Client: What surface does the binder cover on this target, a TonB C-terminal domain-containing protein from Flavobacterium?

The target sequence is: MKKLIALLLLFYATGAFSQSVATDVDNTIYDISVLDVKPSFSEGQEKLNFYINENGFAAQPKEKRNAKCFALFVVEKDGSLTDIKILGKSKVDARKSEGLIAMLQSLPKWNPGKRNGQQVRVLYVLPLGN

The starting binder, a 126-residue nanobody, is: EVQLVESGGGLVQPGGSLRLSCAASGRTSDIFAMAWFRQAPGQEREFVAGIVVVTGITLYADSVRGRFTNSRDNSKNTLYLQMNSLRAEDTAVYYCAAQVSPRISSLYDEEAYDYWGQGTLVTVSS

A model of the two together, with the target as the first chain:
């Protein structure tokens, strides 16, 4: 009786501690302005601009307020991209948008953003020209 | 034109909860992002929470993460801020803001927002 009760208490306490540690996952999405290290395309910005241009968009418009649309996505902790949208004030060509999304999904993983030494999920906004 | 009207401010004790609403009217289909900012007496206006309307992605200032929840009712064009575990430091005028020109480089920047409400006062005091 006493040995069984003590064993149950030890097992219960150990299980509770392990359970608490195992269930905490930070799913926060951060803004680029609060990062120590910003996410970046693993093959560099110039290569990314080339791929964007090949899909019928102008990369890096000279005036950000002159952007016609945006590529919006989450850069995940592992550098993969999720929730990719091509958004704009006016109608964006659906075929061009699908082509750009497919291209972005096919690229090598990005270098993830970091905050306080940890890889984090980041909202990434890429302004696109005409 | 977009018009924003905040409501739900008031007096609450520390540890209490409050829900703010921001009703958007006018050309609301053009809204790309919405946010809450706040300004305490003698302080600069600061970002609290933001949302990208089409994706539902939400962002929070560190000071409120885990305590405040930003959400939007698309059918009512209304942005909500659920504020839990309120502290004296949360006392401020809370402003709703909307971006209609897609130029999101940072939702934390008040200069990114085209339209602003008049604000609603939240007082956290015992």
């Amino acid at each position: 009786m006493k040995k069984l009760i003590a064993l149950l208490l030890l097992f219960y306490a150990t299980g509770a501690f392990s359970q608490s540690v195992a269930t905490d996952v930070d799913n926060t999405i951060y803004d680029i302005s609060v990062l120590d290290v910003k996410p970046s395309f693993s093959e560099g910005q110039e290569k990314l601009n080339f791929y964007i241009n090949e899909n019928g968009f102008a990369a890096q418009p000279k005036e950000k307020r002159n952007a016609k649309c945006f590529a919006l996505f989450v850069v995940e902790k592992d550098g993969s991209l999720t929730d990719i949208k091509i958004l704009g004030k006016s109608k964006v060509d659906a075929r061009k948008s699908e082509g750009l999304i497919a291209m972005l999904q096919s690229l090598p993983k990005w270098n993830p953003g970091k905050r306080n030494g940890q890889q984090v999920r980041v909202l990434y906004v890429l302004p696109l020209g005409n | 034109e977009v018009q924003l009207v905040e409501s739900g401010g008031g007096l609450v004790q520390p540890g209490g909860s409050l829900r703010l609403s921001c009703a958007a009217s006018g050309r609301t289909s053009d809204i790309f992002a919405m946010a809450w900012f706040r300004q305490a007496p003698g302080q600069e206006r600061e970002f609290v929470a933001g949302i990208v309307v089409v994706t539902g992605i939400t962002l929070y200032a560190d000071s409120v993460r885990g305590r405040f929840t930003n959400s939007r009712d698309n059918s009512k064009n209304t942005l909500y801020l659920q504020m839990n575990s309120l502290r004296a430091e949360d006392t401020a005028v809370y402003y709703c803001a909307a971006q209609v020109s897609p130029r999101i480089s940072s939702l934390y920047d008040e200069e990114a927002y085209d339209y602003w409400g008049q604000g609603t006062l939240v007082t956290v005091s015992s």

Consultant: It covers a largely hydrophobic patch of strands and the neighbouring loops, which carry several polar and charged side chains. All structures and binding outcomes here are computer predictions, not measurements. Numbering runs sequentially along each chain, without an antibody scheme.

Client: The binder's Ser101, in CDR3, has no stable contact with the target. Does S101V tend to improve or spoil binding?

Consultant: It is predicted to do neither. The design cannot be placed reliably on the target, so the valine's role is unclear. The starting sequence remains the working design.

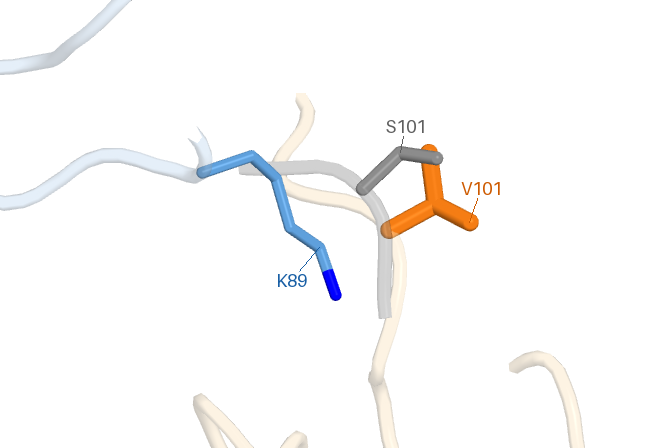
S101V near target Lys89, with the old side chain in gray, the new one in orange and the target in blue. Each close-up shows one of several predicted models, with close polar atoms joined by dashes; some don't hold up in repeat predictions, and the text doesn't count them.

Client: Leu59 in CDR2 rests against the target's Ile29, Tyr30 and Leu123. Verdict on L59Y?

Consultant: Detrimental, by prediction. No dependable binding geometry emerges. The site probably suits a compact hydrophobic side chain better than a longer ring with a polar tip, and Leu59 stays.

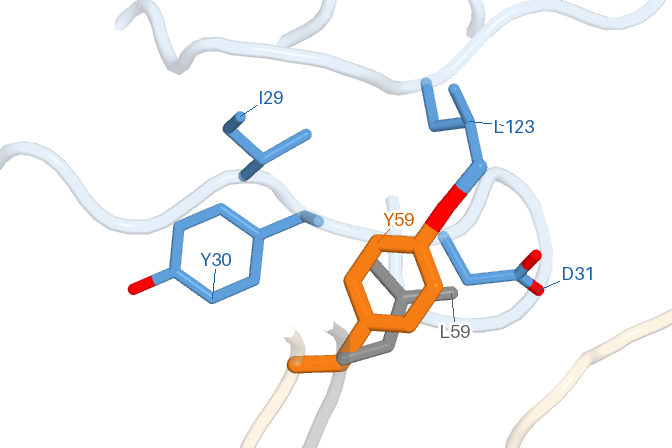
L59Y with target Ile29, Tyr30, Asp31 and Leu123.

Client: Ile104 in CDR3 touches target Val125. Rate I104L: helps, hurts, or neutral?

Consultant: Neutral, as modelled. Leucine meets target Lys64 instead. The binder's Leu107 loses its backbone hydrogen bond to target Asp31, and the binder's Arg65 leaves both target Tyr30 and the like-charged Arg115. Losses and relief may cancel, and the substitution is not kept.

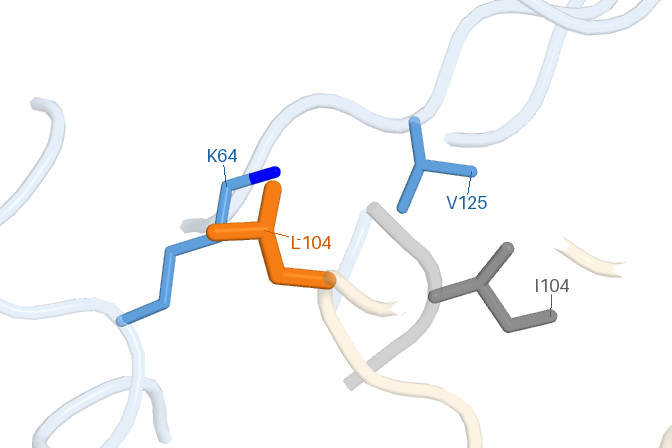
I104L with target Lys64 and Val125.

Client: Thr55 in CDR2 lies against target Lys85. Describe the change in predicted affinity resulting from T55W.

Consultant: Predicted affinity falls. The binder's position becomes uncertain, perhaps because an indole is too bulky for the space threonine occupies. Thr55 stays.

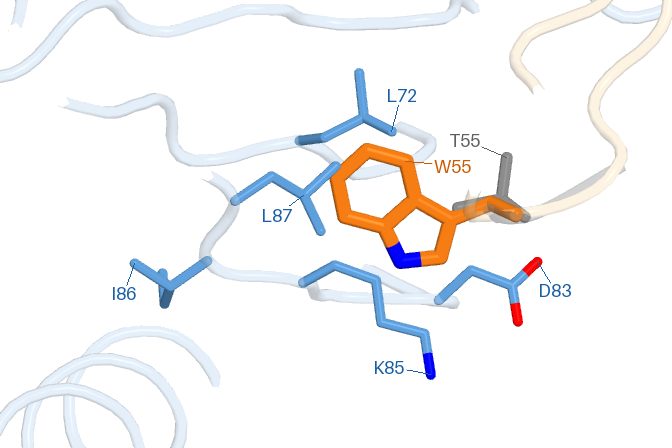
T55W laid onto the earlier design's pose, with target Leu72, Asp83, Lys85, Ile86 and Leu87.

Client: Val52 in CDR2 only grazes target Leu72 and Leu123. In which direction does V52L push binding?

Consultant: Nowhere; predicted binding stays put. Without a trustworthy bound structure, nothing shows that the longer side chain gains contact. The working design keeps valine.

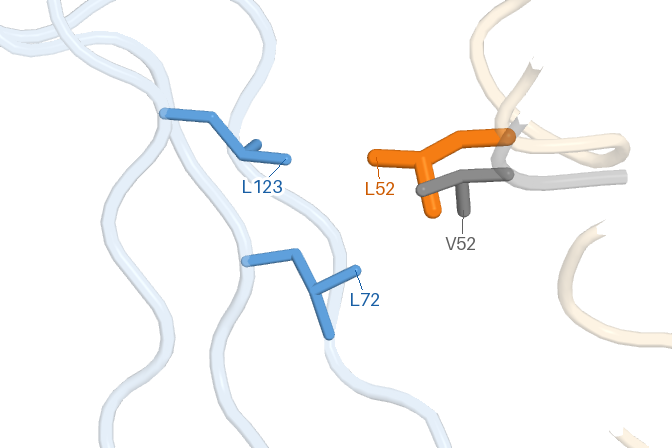
V52L with target Leu72 and Leu123.

Client: Pro102 in CDR3 sits against target Phe70. Does P102V improve or spoil binding?

Consultant: It is predicted to improve it. Valine touches the same Phe70, so the contacts alone don't explain the gain. Its branched side chain may fit the ring better, or the backbone may settle more easily without proline's constraint. P102V enters the working design.

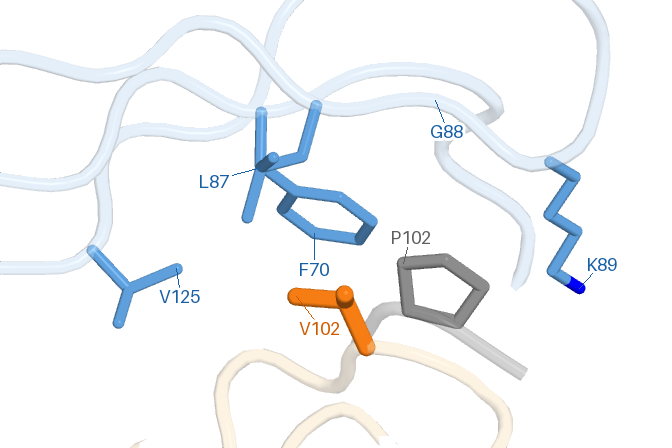
P102V with target Phe70, Leu87, Gly88, Lys89 and Val125.

Client: Ser106 in CDR3 hydrogen-bonds to target Asp31 and Ser33. Verdict on S106K?

Consultant: Strongly detrimental in the prediction, with no convincing bound arrangement. Lysine near aspartate might look attractive, but its long side chain probably cannot reproduce the close hydrogen bonds of a small hydroxyl group. Serine stays.

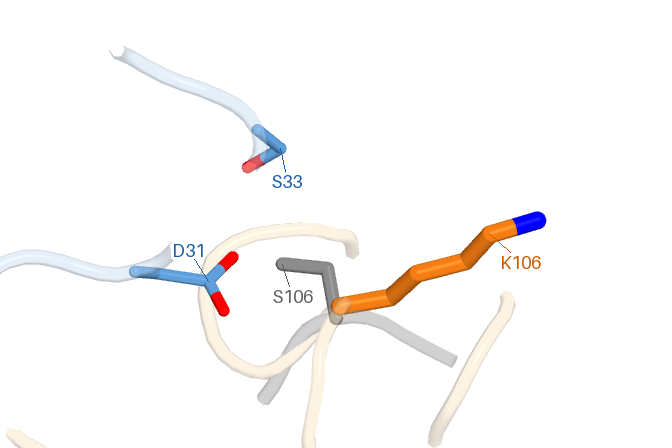
S106K with target Asp31 and Ser33.

Client: Take that same serine, bonded to target Asp31 and Ser33. Does S106N help, hurt, or make no difference?

Consultant: It hurts predicted binding. Asparagine touches Ser33 and still hydrogen-bonds to it, but the bond to Asp31 disappears. That loss is the likely cost, suggesting that polarity is not enough without suitable reach. The substitution is dropped.

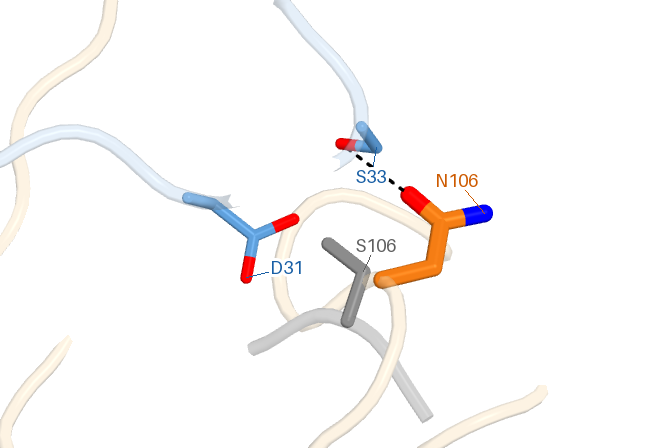
S106N with target Asp31 and Ser33.

Client: In the current working design, Ile104 contacts target Lys64, Phe70 and Pro127. How does predicted affinity change with I104P?

Consultant: Predicted affinity rises. Proline keeps the same partners, so no new contact accounts for it. Its ring restricts the backbone and may hold CDR3 in a shape that suits this surface. I104P joins P102V in the working design.

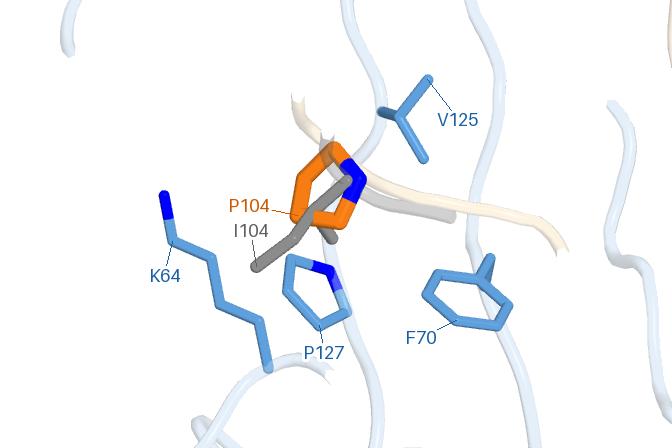
I104P with target Lys64, Phe70, Val125 and Pro127.

Client: Ile57 in CDR2 leans on target Ile29. In which direction does I57A push binding?

Consultant: Sharply downward, as computed. The design has no well-defined placement on the target. Alanine's methyl group is probably too short to maintain the hydrophobic contact, so Ile57 is retained.

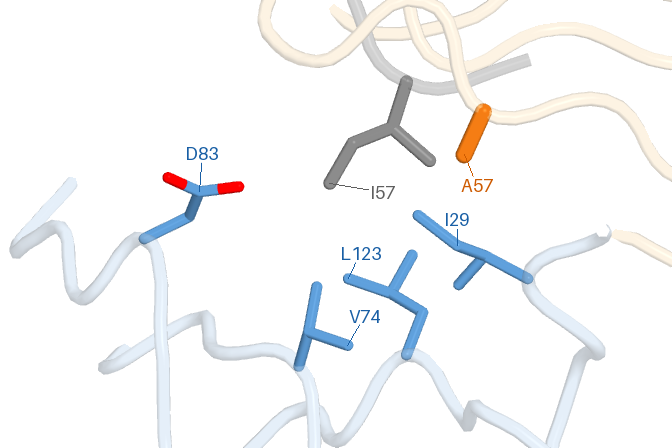
I57A with target Ile29, Val74, Asp83 and Leu123.

Client: The binder's Val52 still just brushes target Leu72 and Leu123. Does V52F tend to improve or spoil binding?

Consultant: It is expected to spoil it badly, and no reliable complex emerges. Since leucine makes little difference here, the likely trouble is a rigid ring too large for the available room. Valine stays.

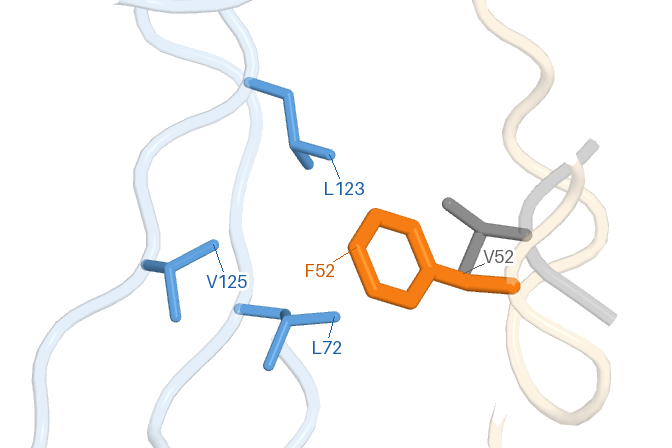
V52F with target Leu72, Leu123 and Val125.

Client: Phe32 in CDR1 lies across target Leu72 and Leu87. Verdict on F32L?

Consultant: Highly detrimental to modelled binding. Leucine makes no lasting target contact, and the binder's Leu59 also loses target Tyr30. The ring's reach and broad face seem necessary to cover these strand residues, so Phe32 stays.

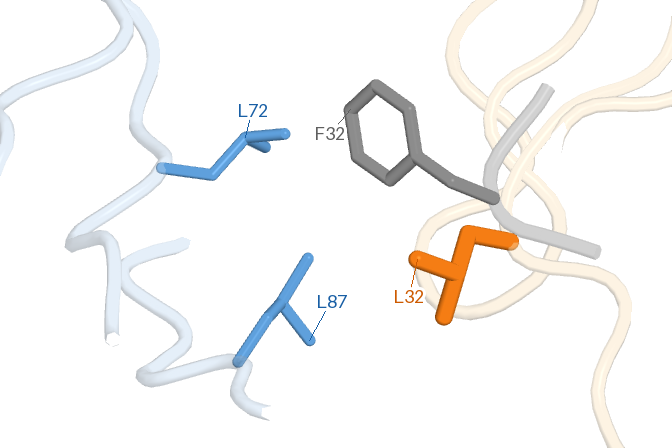
F32L with target Leu72 and Leu87.

Client: Ser105 in CDR3 has no consistent partner on the target. How do you rate S105T?

Consultant: Neutral, by prediction. Threonine finds no steady partner either, so its extra methyl group presumably has little to act on. The working design is unchanged.

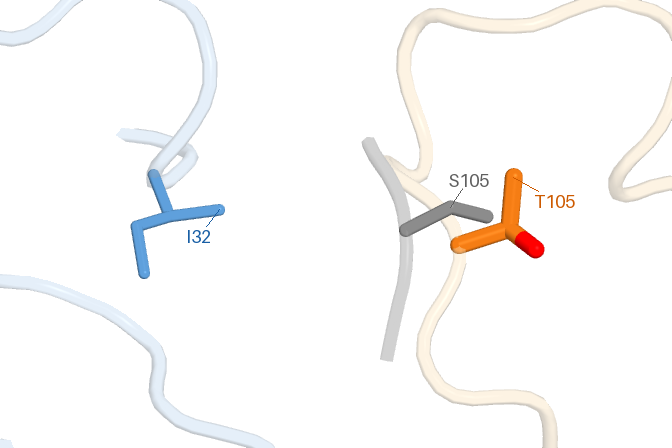
S105T near target Ile32.

Client: The binder's Pro104 touches target Lys64, Phe70 and Pro127. Describe the change in predicted affinity with P104D.

Consultant: Predicted affinity falls. Aspartate still touches Lys64 and Pro127, but loses Phe70 and shows no salt bridge to the lysine. It probably gives up both nonpolar contact and backbone restraint. Proline stays.

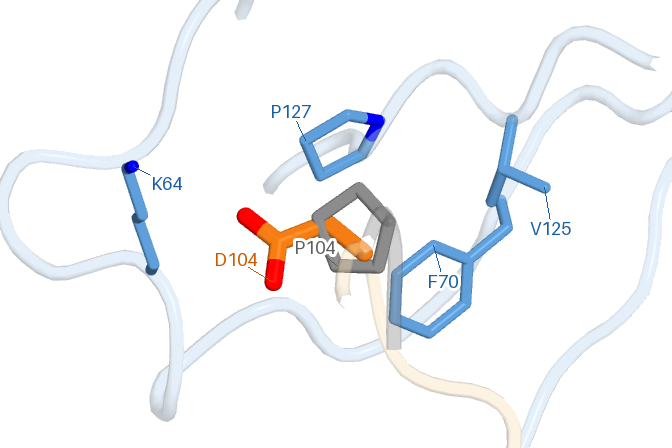
P104D with target Lys64, Phe70, Val125 and Pro127.

Client: Leu107 in CDR3 makes a backbone hydrogen bond to target Asp31. Which way does L107F push binding?

Consultant: Upward, in the prediction. Phenylalanine keeps that bond and adds contact with target Leu123 and Val125. The binder's Ile57 and Leu59 also gain contact with Leu123. The ring likely fills a hydrophobic gap, letting CDR2 and CDR3 close around the same strand. L107F is carried forward with P102V and I104P.

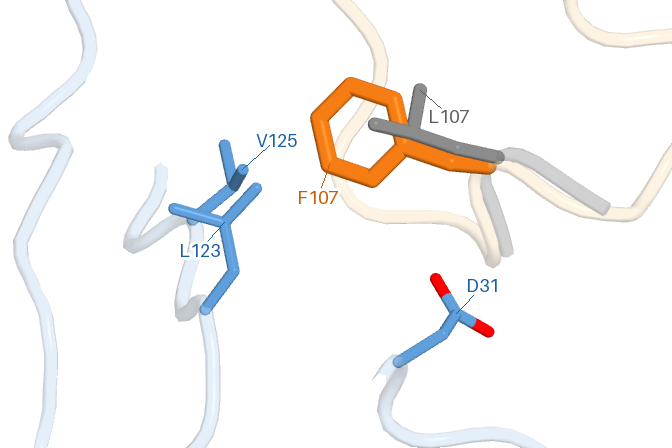
L107F with target Asp31, Leu123 and Val125.

Client: With Phe107 beside it, the binder's Ser106 still hydrogen-bonds to target Asp31 and Ser33. Does S106N improve or spoil binding in this setting?

Consultant: It is predicted to spoil it severely. Serine's bonds give way to just a backbone hydrogen bond to Asp31. The binder's Ser105 now touches target Ile32, and Phe107 rests against target Asp31, but these additions apparently cannot replace the hydroxyl's fit. Ser106 remains.

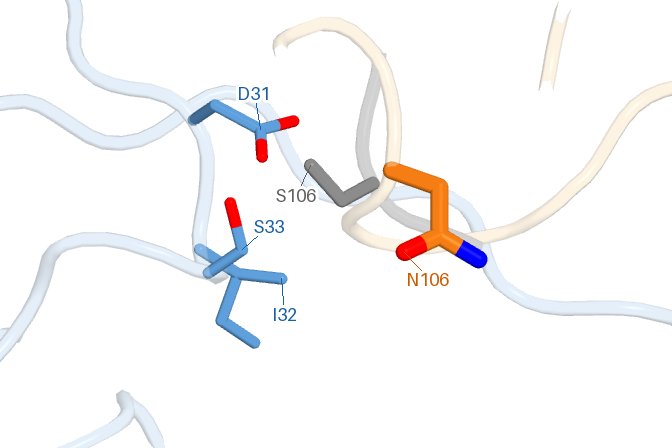
S106N with target Asp31, Ile32 and Ser33.

Client: The binder's Ile57 now contacts target Ile29 and Leu123. Verdict on I57W?

Consultant: Very detrimental, as computed. Tryptophan spreads over target Leu72, Phe73, Val74, Asp83 and Leu123, but loses Ile29. Taken with the alanine result, this suggests that a medium-sized side chain fitted to Ile29 matters more than wider contact. Isoleucine stays.

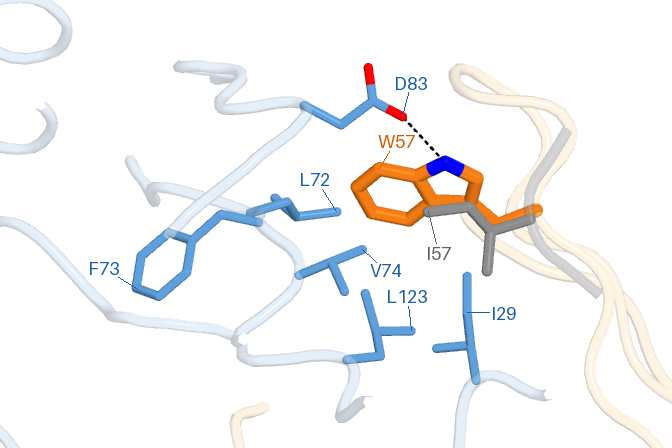
I57W with target Ile29, Leu72, Phe73, Val74, Asp83 and Leu123.

Client: Arg103 in CDR3 makes only glancing contact with target Val125. Rate R103L: helps, hurts, or neutral?

Consultant: Neutral for predicted binding. Leucine settles against target Phe70, Leu72 and Val125. However, the binder's Phe32 trades target Leu72 for Gly88, its Leu59 loses target Tyr30, and its Pro104 loses target Lys64. The local gain seems offset by these shifts, and the substitution is not adopted.

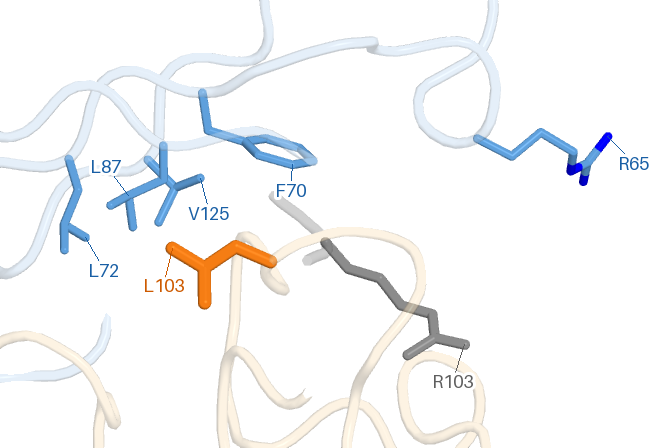
R103L with target Arg65, Phe70, Leu72, Leu87 and Val125.

Client: Which design comes out best overall?

Consultant: The one combining P102V, I104P and L107F, all in CDR3. Its predicted binding is far better than that of the starting nanobody, and its interface is modelled with confidence.

Its sequence is: EVQLVESGGGLVQPGGSLRLSCAASGRTSDIFAMAWFRQAPGQEREFVAGIVVVTGITLYADSVRGRFTNSRDNSKNTLYLQMNSLRAEDTAVYYCAAQVSVRPSSFYDEEAYDYWGQGTLVTVSS

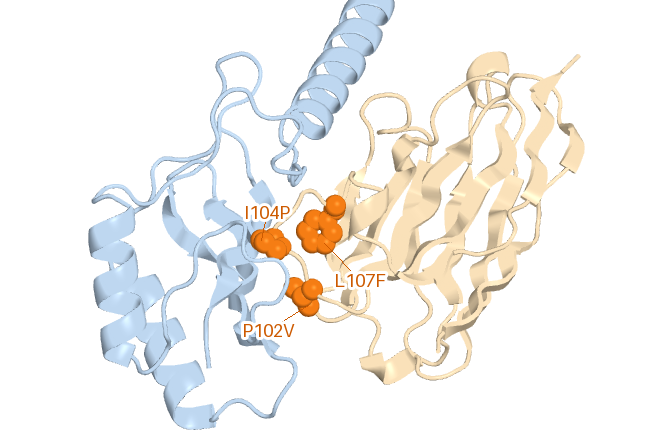
The whole final complex, with the target in pale blue, the binder in pale orange and the side chains changed by P102V, I104P and L107F as orange spheres.

Client: What does this target want from a binder?

Consultant: The predictions favor closely fitted hydrophobic side chains over the strands and their margins. Aromatic rings suit binder position 32, against target Leu72 and Leu87, and position 107, against target Leu123 and Val125. Medium aliphatic side chains suit positions 57 and 59, around target Ile29 and Leu123. In CDR3, valine is favored at 102, on target Phe70, and proline at 104, against target Pro127 and the loop from Lys62 to Lys64.

At the polar edge, they favor a small serine at binder position 106, hydrogen-bonded to target Asp31 and Ser33. The modelled interface also pairs the binder's Val54 with target Leu87, Thr55 with target Lys85, and Tyr108 with target Asp31 and Val34. From the binder's framework, Asp62 forms a salt bridge with target Arg115, and Arg65 touches target Thr28 and Tyr30. Of these further positions only 55 is varied, so the preferences of the others are unknown.

The predictions argue against large aromatics at binder positions 52, 55, 57 and 59, smaller side chains at 32 and 57, aspartate at 104, and longer polar or charged residues at 106. They favor added contact where it leaves the existing hydrophobic fit and the serine's hydrogen bonds intact.